A leucine on one helix of the target lies amid a patch of other nonpolar side chains, beside a short loop that offers backbone groups for hydrogen bonding. The target is a Panacea domain-containing protein from Kocuria palustris, and the binder is a nanobody. Every structure and every change in binding described here comes from prediction, not measurement.

Target sequence: MSTPESRSVLDVATYILERAEAPMTQRKLHQLCYLAHAWHLAITSRPLFHEPIMAGPDGVWIPALDEALED

Starting nanobody: QVQLQESGGGLVQAGGSLRLSCAASGSDYVFIGMGWYRQAPGKEREFVAAILFLSRTEYADSVKGRFTISRDNAKNTVYLQMNSLKPEDTAVYYCAVLVGMSLRPAYWGQGTQVTVSS

Structure prediction before any mutation:
Amino acid sequence: MSTPESRSVLDVATYILERAEAPMTQRKLHQLCYLAHAWHLAITSRPLFHEPIMAGPDGVWIPALDEALED
Amino acid sequence: QVQLQESGGGLVQAGGSLRLSCAASGSDYVFIGMGWYRQAPGKEREFVAAILFLSRTEYADSVKGRFTISRDNAKNTVYLQMNSLKPEDTAVYYCAVLVGMSLRPAYWGQGTQVTVSS
């Protein structure tokens, strides 16, 4: 199985945003994507997406999502 | 408590340009969807422009090619560059935070007056 340079976390984020009933901040989107990944891993023993997830002082951070918000 | 502060409005001659800014405060984080609406006297508030996830932009037909929405995430600020202004662009312009990937506004700024004289 390859580690794709895909937009798979971007698909997860898009899915979440399409179902949102309130405004979404960047931080909340990162948290929800991580939660979806963690839940999927717990249930299936496989990652939901392969983009890197980083740890920082404010919690988890997914660089691909930051890049998606840039002009 | 999120607050949106618009600036850059004013009086301008037809054919002129203005750049509106909307700074978000009370949140340490950028909102995914932001946009601009406007309301002329006696009319309903109408959609102008939005910037969404993946930097996707949407424009009302009446402003396409003349207005450009952009953002600077480091400043938590959204801009509306308005060129080739017409008297019918006269309105109060409101910044808005949008729901998800939609154009539905959730939070509004206080508005900035744009007046285009002929």

Numbering runs sequentially along each chain, not by an antibody scheme. The leucine is the target's L17, its patch includes L29, L65 and L69, and the loop runs from A20 to T25. All three of the nanobody's binding loops, CDR1 to CDR3, reach this site. Mutations are always in the nanobody, and each trial is compared with the working design, the best one so far.

## Trial 1: positions 32 and 101

I32->D replaces a CDR1 residue nestled among the target's L17, M24, T25, Q26, L29 and L69. M101->V replaces a CDR3 residue that rests on target L17 and hydrogen-bonds to it, backbone to backbone. Engineered into the working design, the pair is predicted to loosen binding greatly. No reliable bound arrangement emerges. Burying a charge among leucines is a plausible cause, though the valine may contribute.

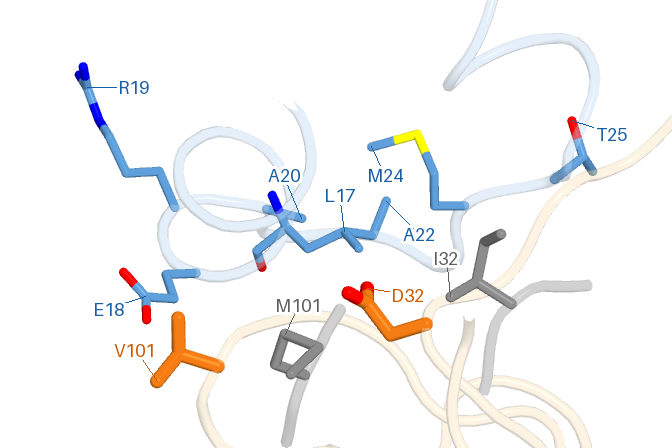
I32->D and M101->V laid onto the earlier pose near L17 and M24, with old side chains gray, new ones orange and target residues blue. The close-ups each come from a single predicted structure, whose polar contacts are dashed; only those that persist from model to model count as bonds in the text.

## Trial 2: position 54

L54->I alters a CDR2 residue lying against the target's L10 and A68. Put simply, the mutant is expected to stick about as tightly as before. The isoleucine only grazes A68, which suggests that close packing here matters little. The leucine stays.

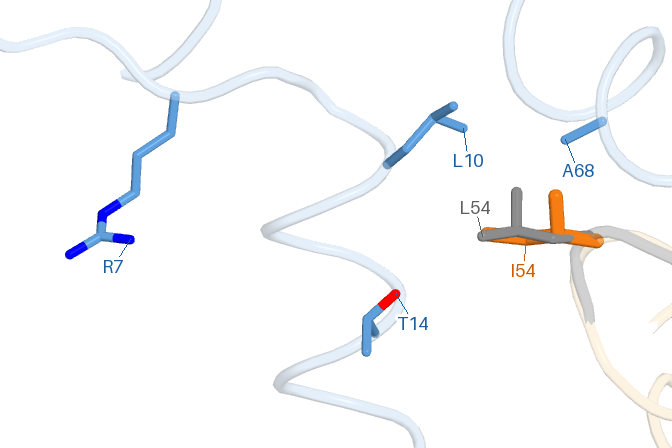
L54->I beside the target's L10 and A68.

## Trial 3: positions 54 and 100

L54->F enlarges that same side chain, and G100->T adds one where CDR3 skims the target's L17, A20 and A22. It seems from the prediction that the pair is unfavorable to binding. F54 keeps the leucine's partners, while T100 meets target L17, A20 and M24 and hydrogen-bonds to the L17 backbone. The nanobody's M101 loses its own bond to L17, so the threonine may be displacing an interaction more than adding one.

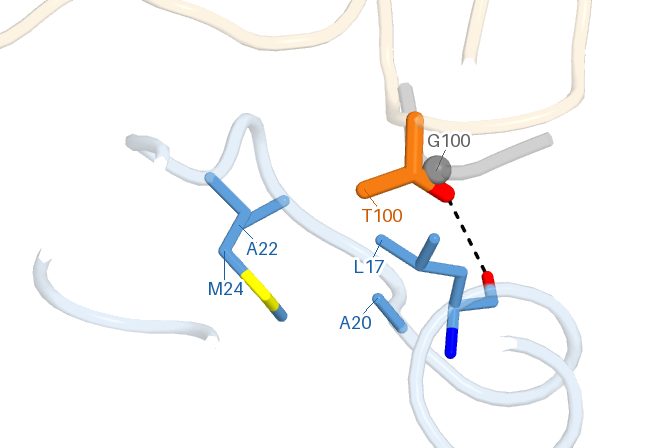
G100->T among the target's L17, A20, A22 and M24.

## Trial 4: positions 31 and 104

F31->T removes a CDR1 ring that covers the target's P23 and T25. R104->V changes a CDR3 residue with no lasting target contact. Once both are made, the modelled interaction is undermined. T31 only brushes target M24 and T25, and V104 finds no partner. Losing the ring's broad contact with proline is a likely cost.

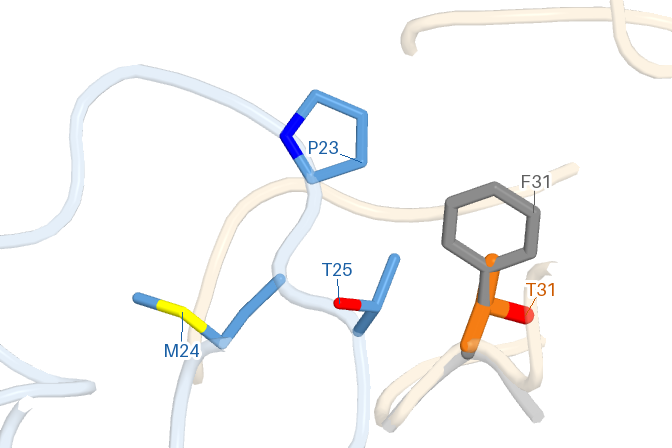
F31->T beside the target's P23, M24 and T25.

## Trial 5: positions 32 and 106

I32->K puts a positive charge at the position facing the target's leucines, and A106->Q replaces a CDR3 alanine touching target P23. Against the working design, predicted binding is far weaker. The nanobody has no dependable placement, perhaps because lysine would have to shed water with no acid nearby to compensate.

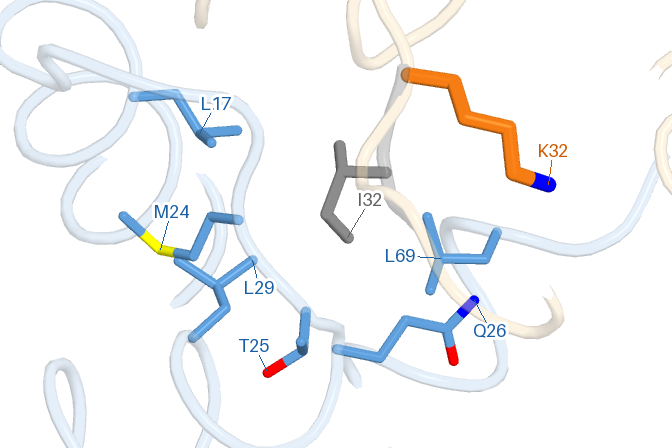
I32->K with the target's L17, M24, L29 and L69.

## Trial 6: positions 32 and 99

I32->K now accompanies V99->R, at a CDR3 valine that meets the target's E21 and A22. Engineered into the working design, these mutations are predicted to loosen binding drastically. Again the complex cannot be placed with confidence. All three variants with a charge at position 32 behave this way, which implicates the charge, although none tests it alone.

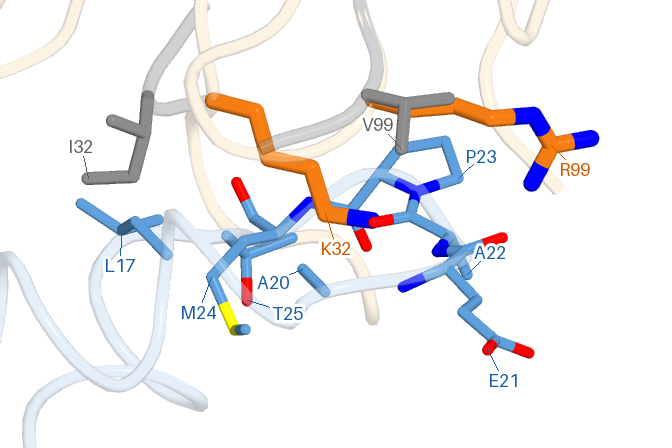
I32->K and V99->R laid onto the earlier pose near the target's L17, E21, A22 and M24.

## Trial 7: positions 98 and 104

L98->F enlarges a CDR3 residue that just reaches target P23, and R104->L replaces the unengaged arginine. Put simply, the nanobody is expected to stick far less tightly. Neither new side chain holds the target, and the pose shifts. The nanobody's I32 loses its backbone bond to target M24, and its D28 takes over from V30 in bonding to target Q26. The effect is probably indirect, perhaps through the shape of CDR3.

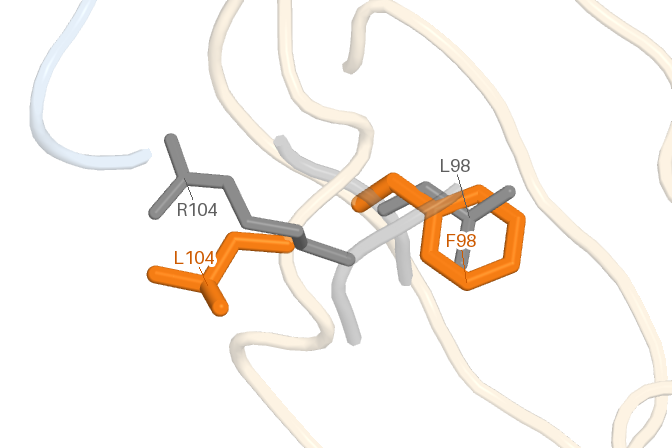
L98->F and R104->L, with the old binder laid onto the new pose and no target residue close enough to draw.

## Trial 8: positions 32 and 100

I32->L moves a branch within the leucine patch, and G100->A adds a methyl group near target L17. It seems that the pair is strongly unfavorable to computed binding. L32 keeps all the isoleucine's partners and A100 touches L17, but the nanobody's M101 again loses its backbone bond there. Both variants lacking G100 fare worse, hinting that the loop needs glycine's small size or flexibility. The contacts alone do not explain so large a drop.

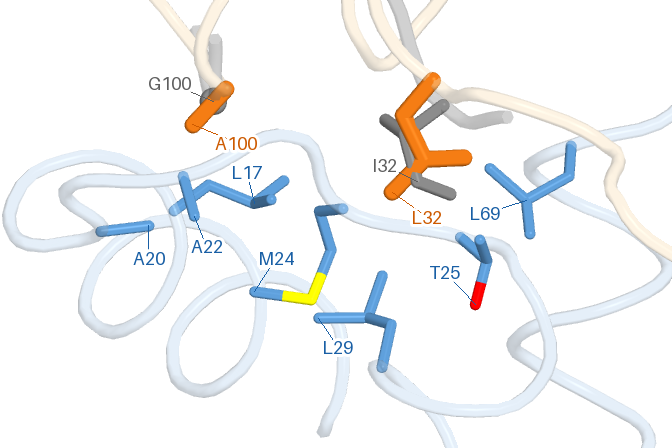
I32->L and G100->A near the target's L17, M24, L29 and L69.

## Trial 9: positions 29 and 54

Y29->W replaces a CDR1 tyrosine that lies along target R27 and hydrogen-bonds to it. L54->F returns at the contact with target L10 and A68. Once both are made, the predicted interaction is weakened. W29 still meets R27 but makes no hydrogen bond, while F54 keeps its neighbors and gains a backbone bond to A68. Either the missing hydroxyl or the bulk of F54, now present in two weaker variants, could be responsible.

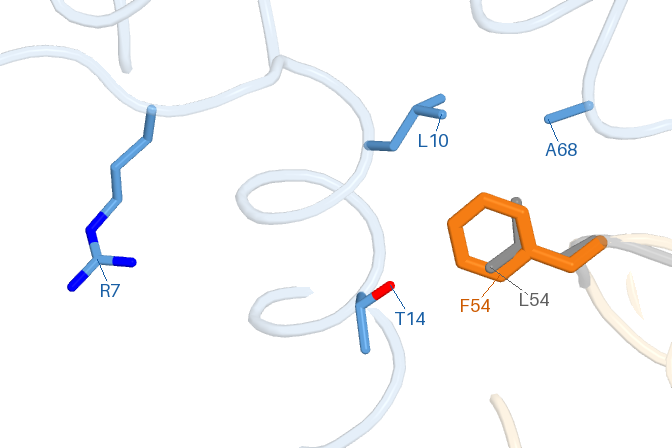
L54->F beside the target's L10 and A68.

## Trial 10: positions 31, 101 and 102

F31->Y adds a hydroxyl to the ring over target P23 and T25. M101->S shortens the residue on target L17, and S102->T changes its CDR3 neighbor, which has no steady partner. Against the working design, predicted binding is stronger, and all three mutations are carried forward. Y31 keeps the ring's contacts and T102 remains free. S101 touches L17 without the backbone bond, while the nanobody's G100 gains one to target A22. CDR3 may be seating better against the target loop, but no single mutation can be credited.

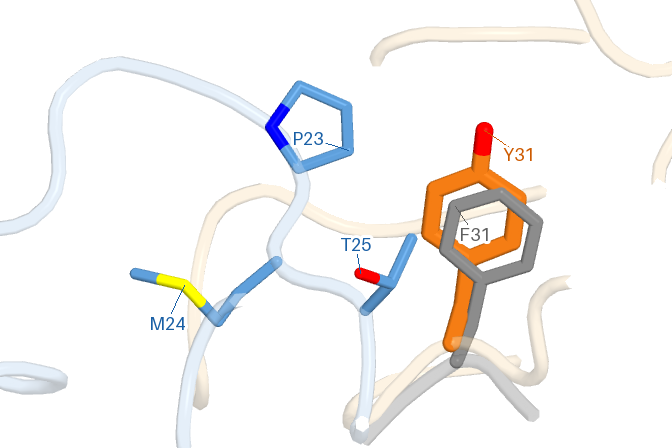
F31->Y beside the target's P23, M24 and T25.

## Trial 11: positions 32 and 51

I32->V trims the side chain among the target's L17, M24, Q26, L29 and L69. I51->K changes a CDR2 residue with no stable target contact. Engineered into the working design, the pair is predicted to tighten binding, and both are kept. V32 lets go of L29 but retains its backbone bond to M24, and K51 forms a salt bridge with target D71. This lysine has an acidic partner, which may explain the gain, though the smaller valine could also help.

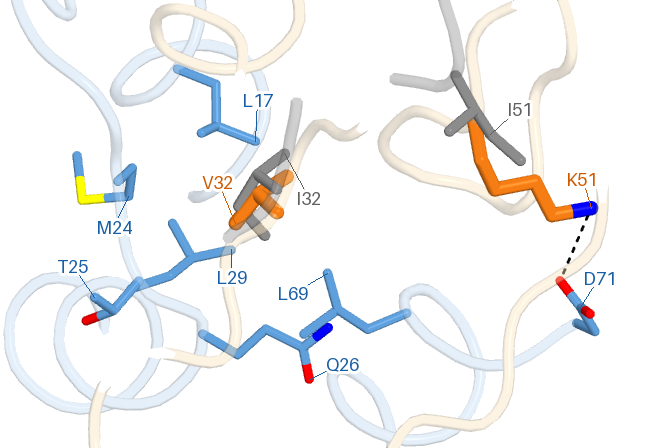
I32->V and I51->K with the target's L17, M24, L69 and D71.

## Trial 12: position 32

V32->N puts a neutral amide in place of the valine touching target L17, M24, Q26 and L69. Put simply, the nanobody is expected to stick more tightly, and this becomes the working design.

The pose shifts. N32 leaves the leucines, lies against target P23 and M24, and hydrogen-bonds to the M24 backbone. The nanobody's Y31 moves off P23 into the leucine patch, while its S27 and D28 bond to target Q26 through their backbones. The gain probably comes from this rearrangement of CDR1, which gives the patch a larger occupant and the amide a polar partner. The similarly sized aspartate of trial 1 carries a charge and normally cannot donate a side-chain hydrogen bond.

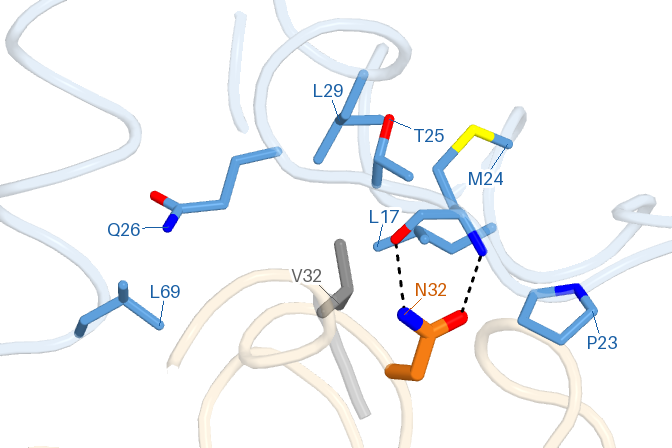
V32->N with the target's L17, P23, M24 and Q26.

## Trial 13: positions 29, 30 and 53

Y29->S removes a ring now spanning target P23, M24 and T25, and V30->A shortens a contact with target Q26 and L69. F53->N replaces the CDR2 ring against target A13, T14, L17 and A68. It seems from the model that the three together are highly unfavorable to binding. S29 keeps only T25, A30 only L69 and N53 only L17, and the bonds from the nanobody's S27 and D28 to Q26 disappear. The combined loss of nonpolar surface is the likely cause.

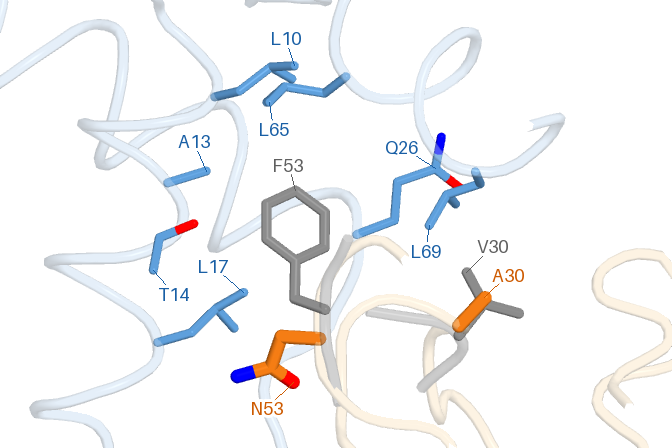
F53->N and V30->A near the target's A13, L17, Q26 and L69.

## Trial 14: positions 101 and 104

S101->K changes a residue that now touches target L17 and E18 and shares a backbone bond with L17. R104->I removes an arginine that now hydrogen-bonds to the backbone of target A20. Once both are made, the computed interaction is severely undermined. K101 contacts E18 and bonds to its backbone but forms no salt bridge, and I104 holds nothing. Several CDR1 contacts also lapse, suggesting that the disturbance spreads beyond CDR3.

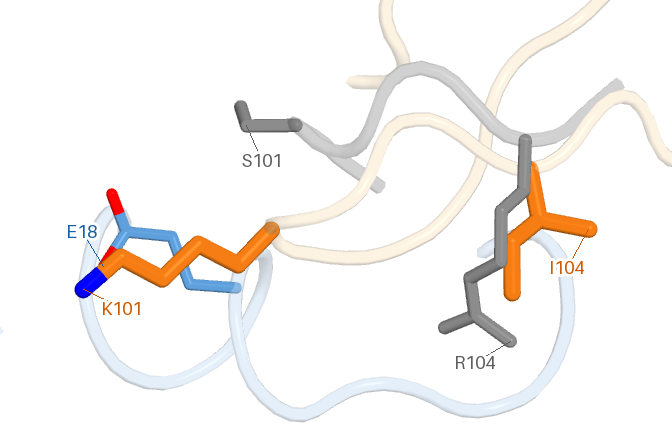
S101->K and R104->I near the target's E18, with the old binder laid onto the new pose.

## Trial 15: position 31

Y31->F strips the hydroxyl from a ring seated among the target's L17, Q26, L29, H30, L65 and L69. The tyrosine hydrogen-bonds to H30 and D66, and to the backbone of L65 and D66. Against the working design, predicted binding is about equivalent. F31 loses those bonds and the H30 contact but keeps the rest. The ring apparently does most of the work, with the hydroxyl's bonds perhaps just repaying its removal from water. Y31 is retained.

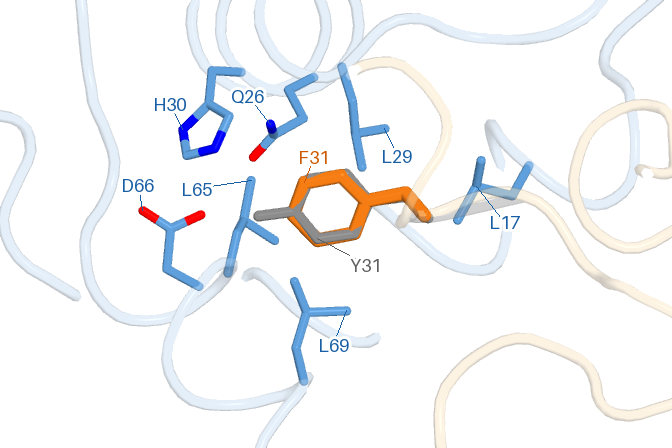
Y31->F among the target's L17, L29, H30, L65, D66 and L69.

## Trial 16: position 53

F53->W enlarges the ring against target A13, T14, L17 and A68. Engineered into the working design, the mutation is predicted to leave binding much as it is. W53 adds contact with target L65 and a hydrogen bond to T14, but the nanobody's Y31 loses its bonds to the L65 and D66 backbone. Gains and losses may cancel, and F53 stays.

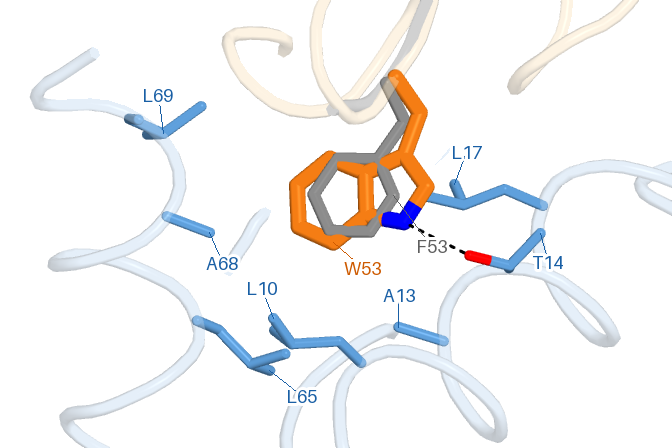
F53->W near the target's A13, T14, L17, L65 and A68.

## Trial 17: position 106

A106->I enlarges the small side chain on target P23. Put simply, the mutant is expected to stick less tightly. I106 still meets P23, but the nanobody's Y29 loses contact with target M24 and T25. The added bulk may crowd CDR1 where both loops converge on the proline.

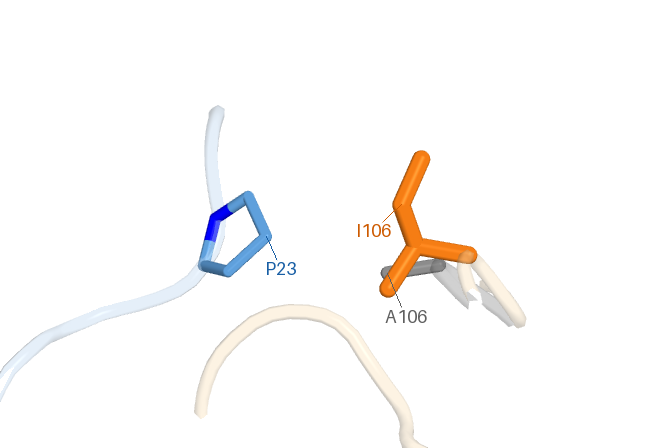
A106->I beside the target's P23.

## What the predictions favor

The best design is the one from trial 12, carrying F31->Y, I32->N, I51->K, M101->S and S102->T. Its modelled interface is confident, and it is predicted to bind far better than the start.

Final nanobody: QVQLQESGGGLVQAGGSLRLSCAASGSDYVYNGMGWYRQAPGKEREFVAAKLFLSRTEYADSVKGRFTISRDNAKNTVYLQMNSLKPEDTAVYYCAVLVGSTLRPAYWGQGTQVTVSS

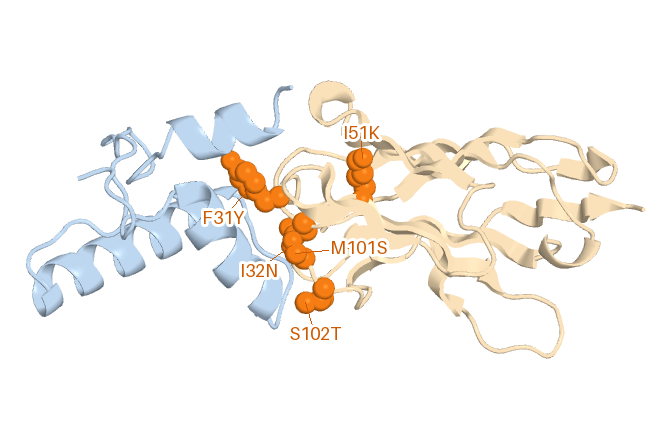
The final complex, with the target pale blue, the nanobody pale orange and side chains that differ from the start as orange spheres.

The predictions favor an aromatic ring in the target's patch of L17, L29, L65 and L69, supplied equally well by tyrosine or phenylalanine at nanobody position 31. A second ring at position 53, phenylalanine or tryptophan, covers target A13, T14 and L17. At position 32 they favor a neutral amide that bonds to the target's M24 backbone. The nanobody's Y29 and Y107 meet target P23, alongside position 106, where small alanine is preferred.

Polar contacts surround this core. The CDR1 backbone holds target Q26, while the nanobody's S101 bonds to target L17, its R104 to A20 and its R56 to E18. The K51 salt bridge is absent from the final interface, so its value there is uncertain.

Bulk at position 106 is disfavored on its own. On the evidence of combined mutations, the predictions also argue against a charge at position 32, a side chain at 100, phenylalanine at 54, a nonpolar replacement for R104, and shrinking positions 29, 30 and 53 together.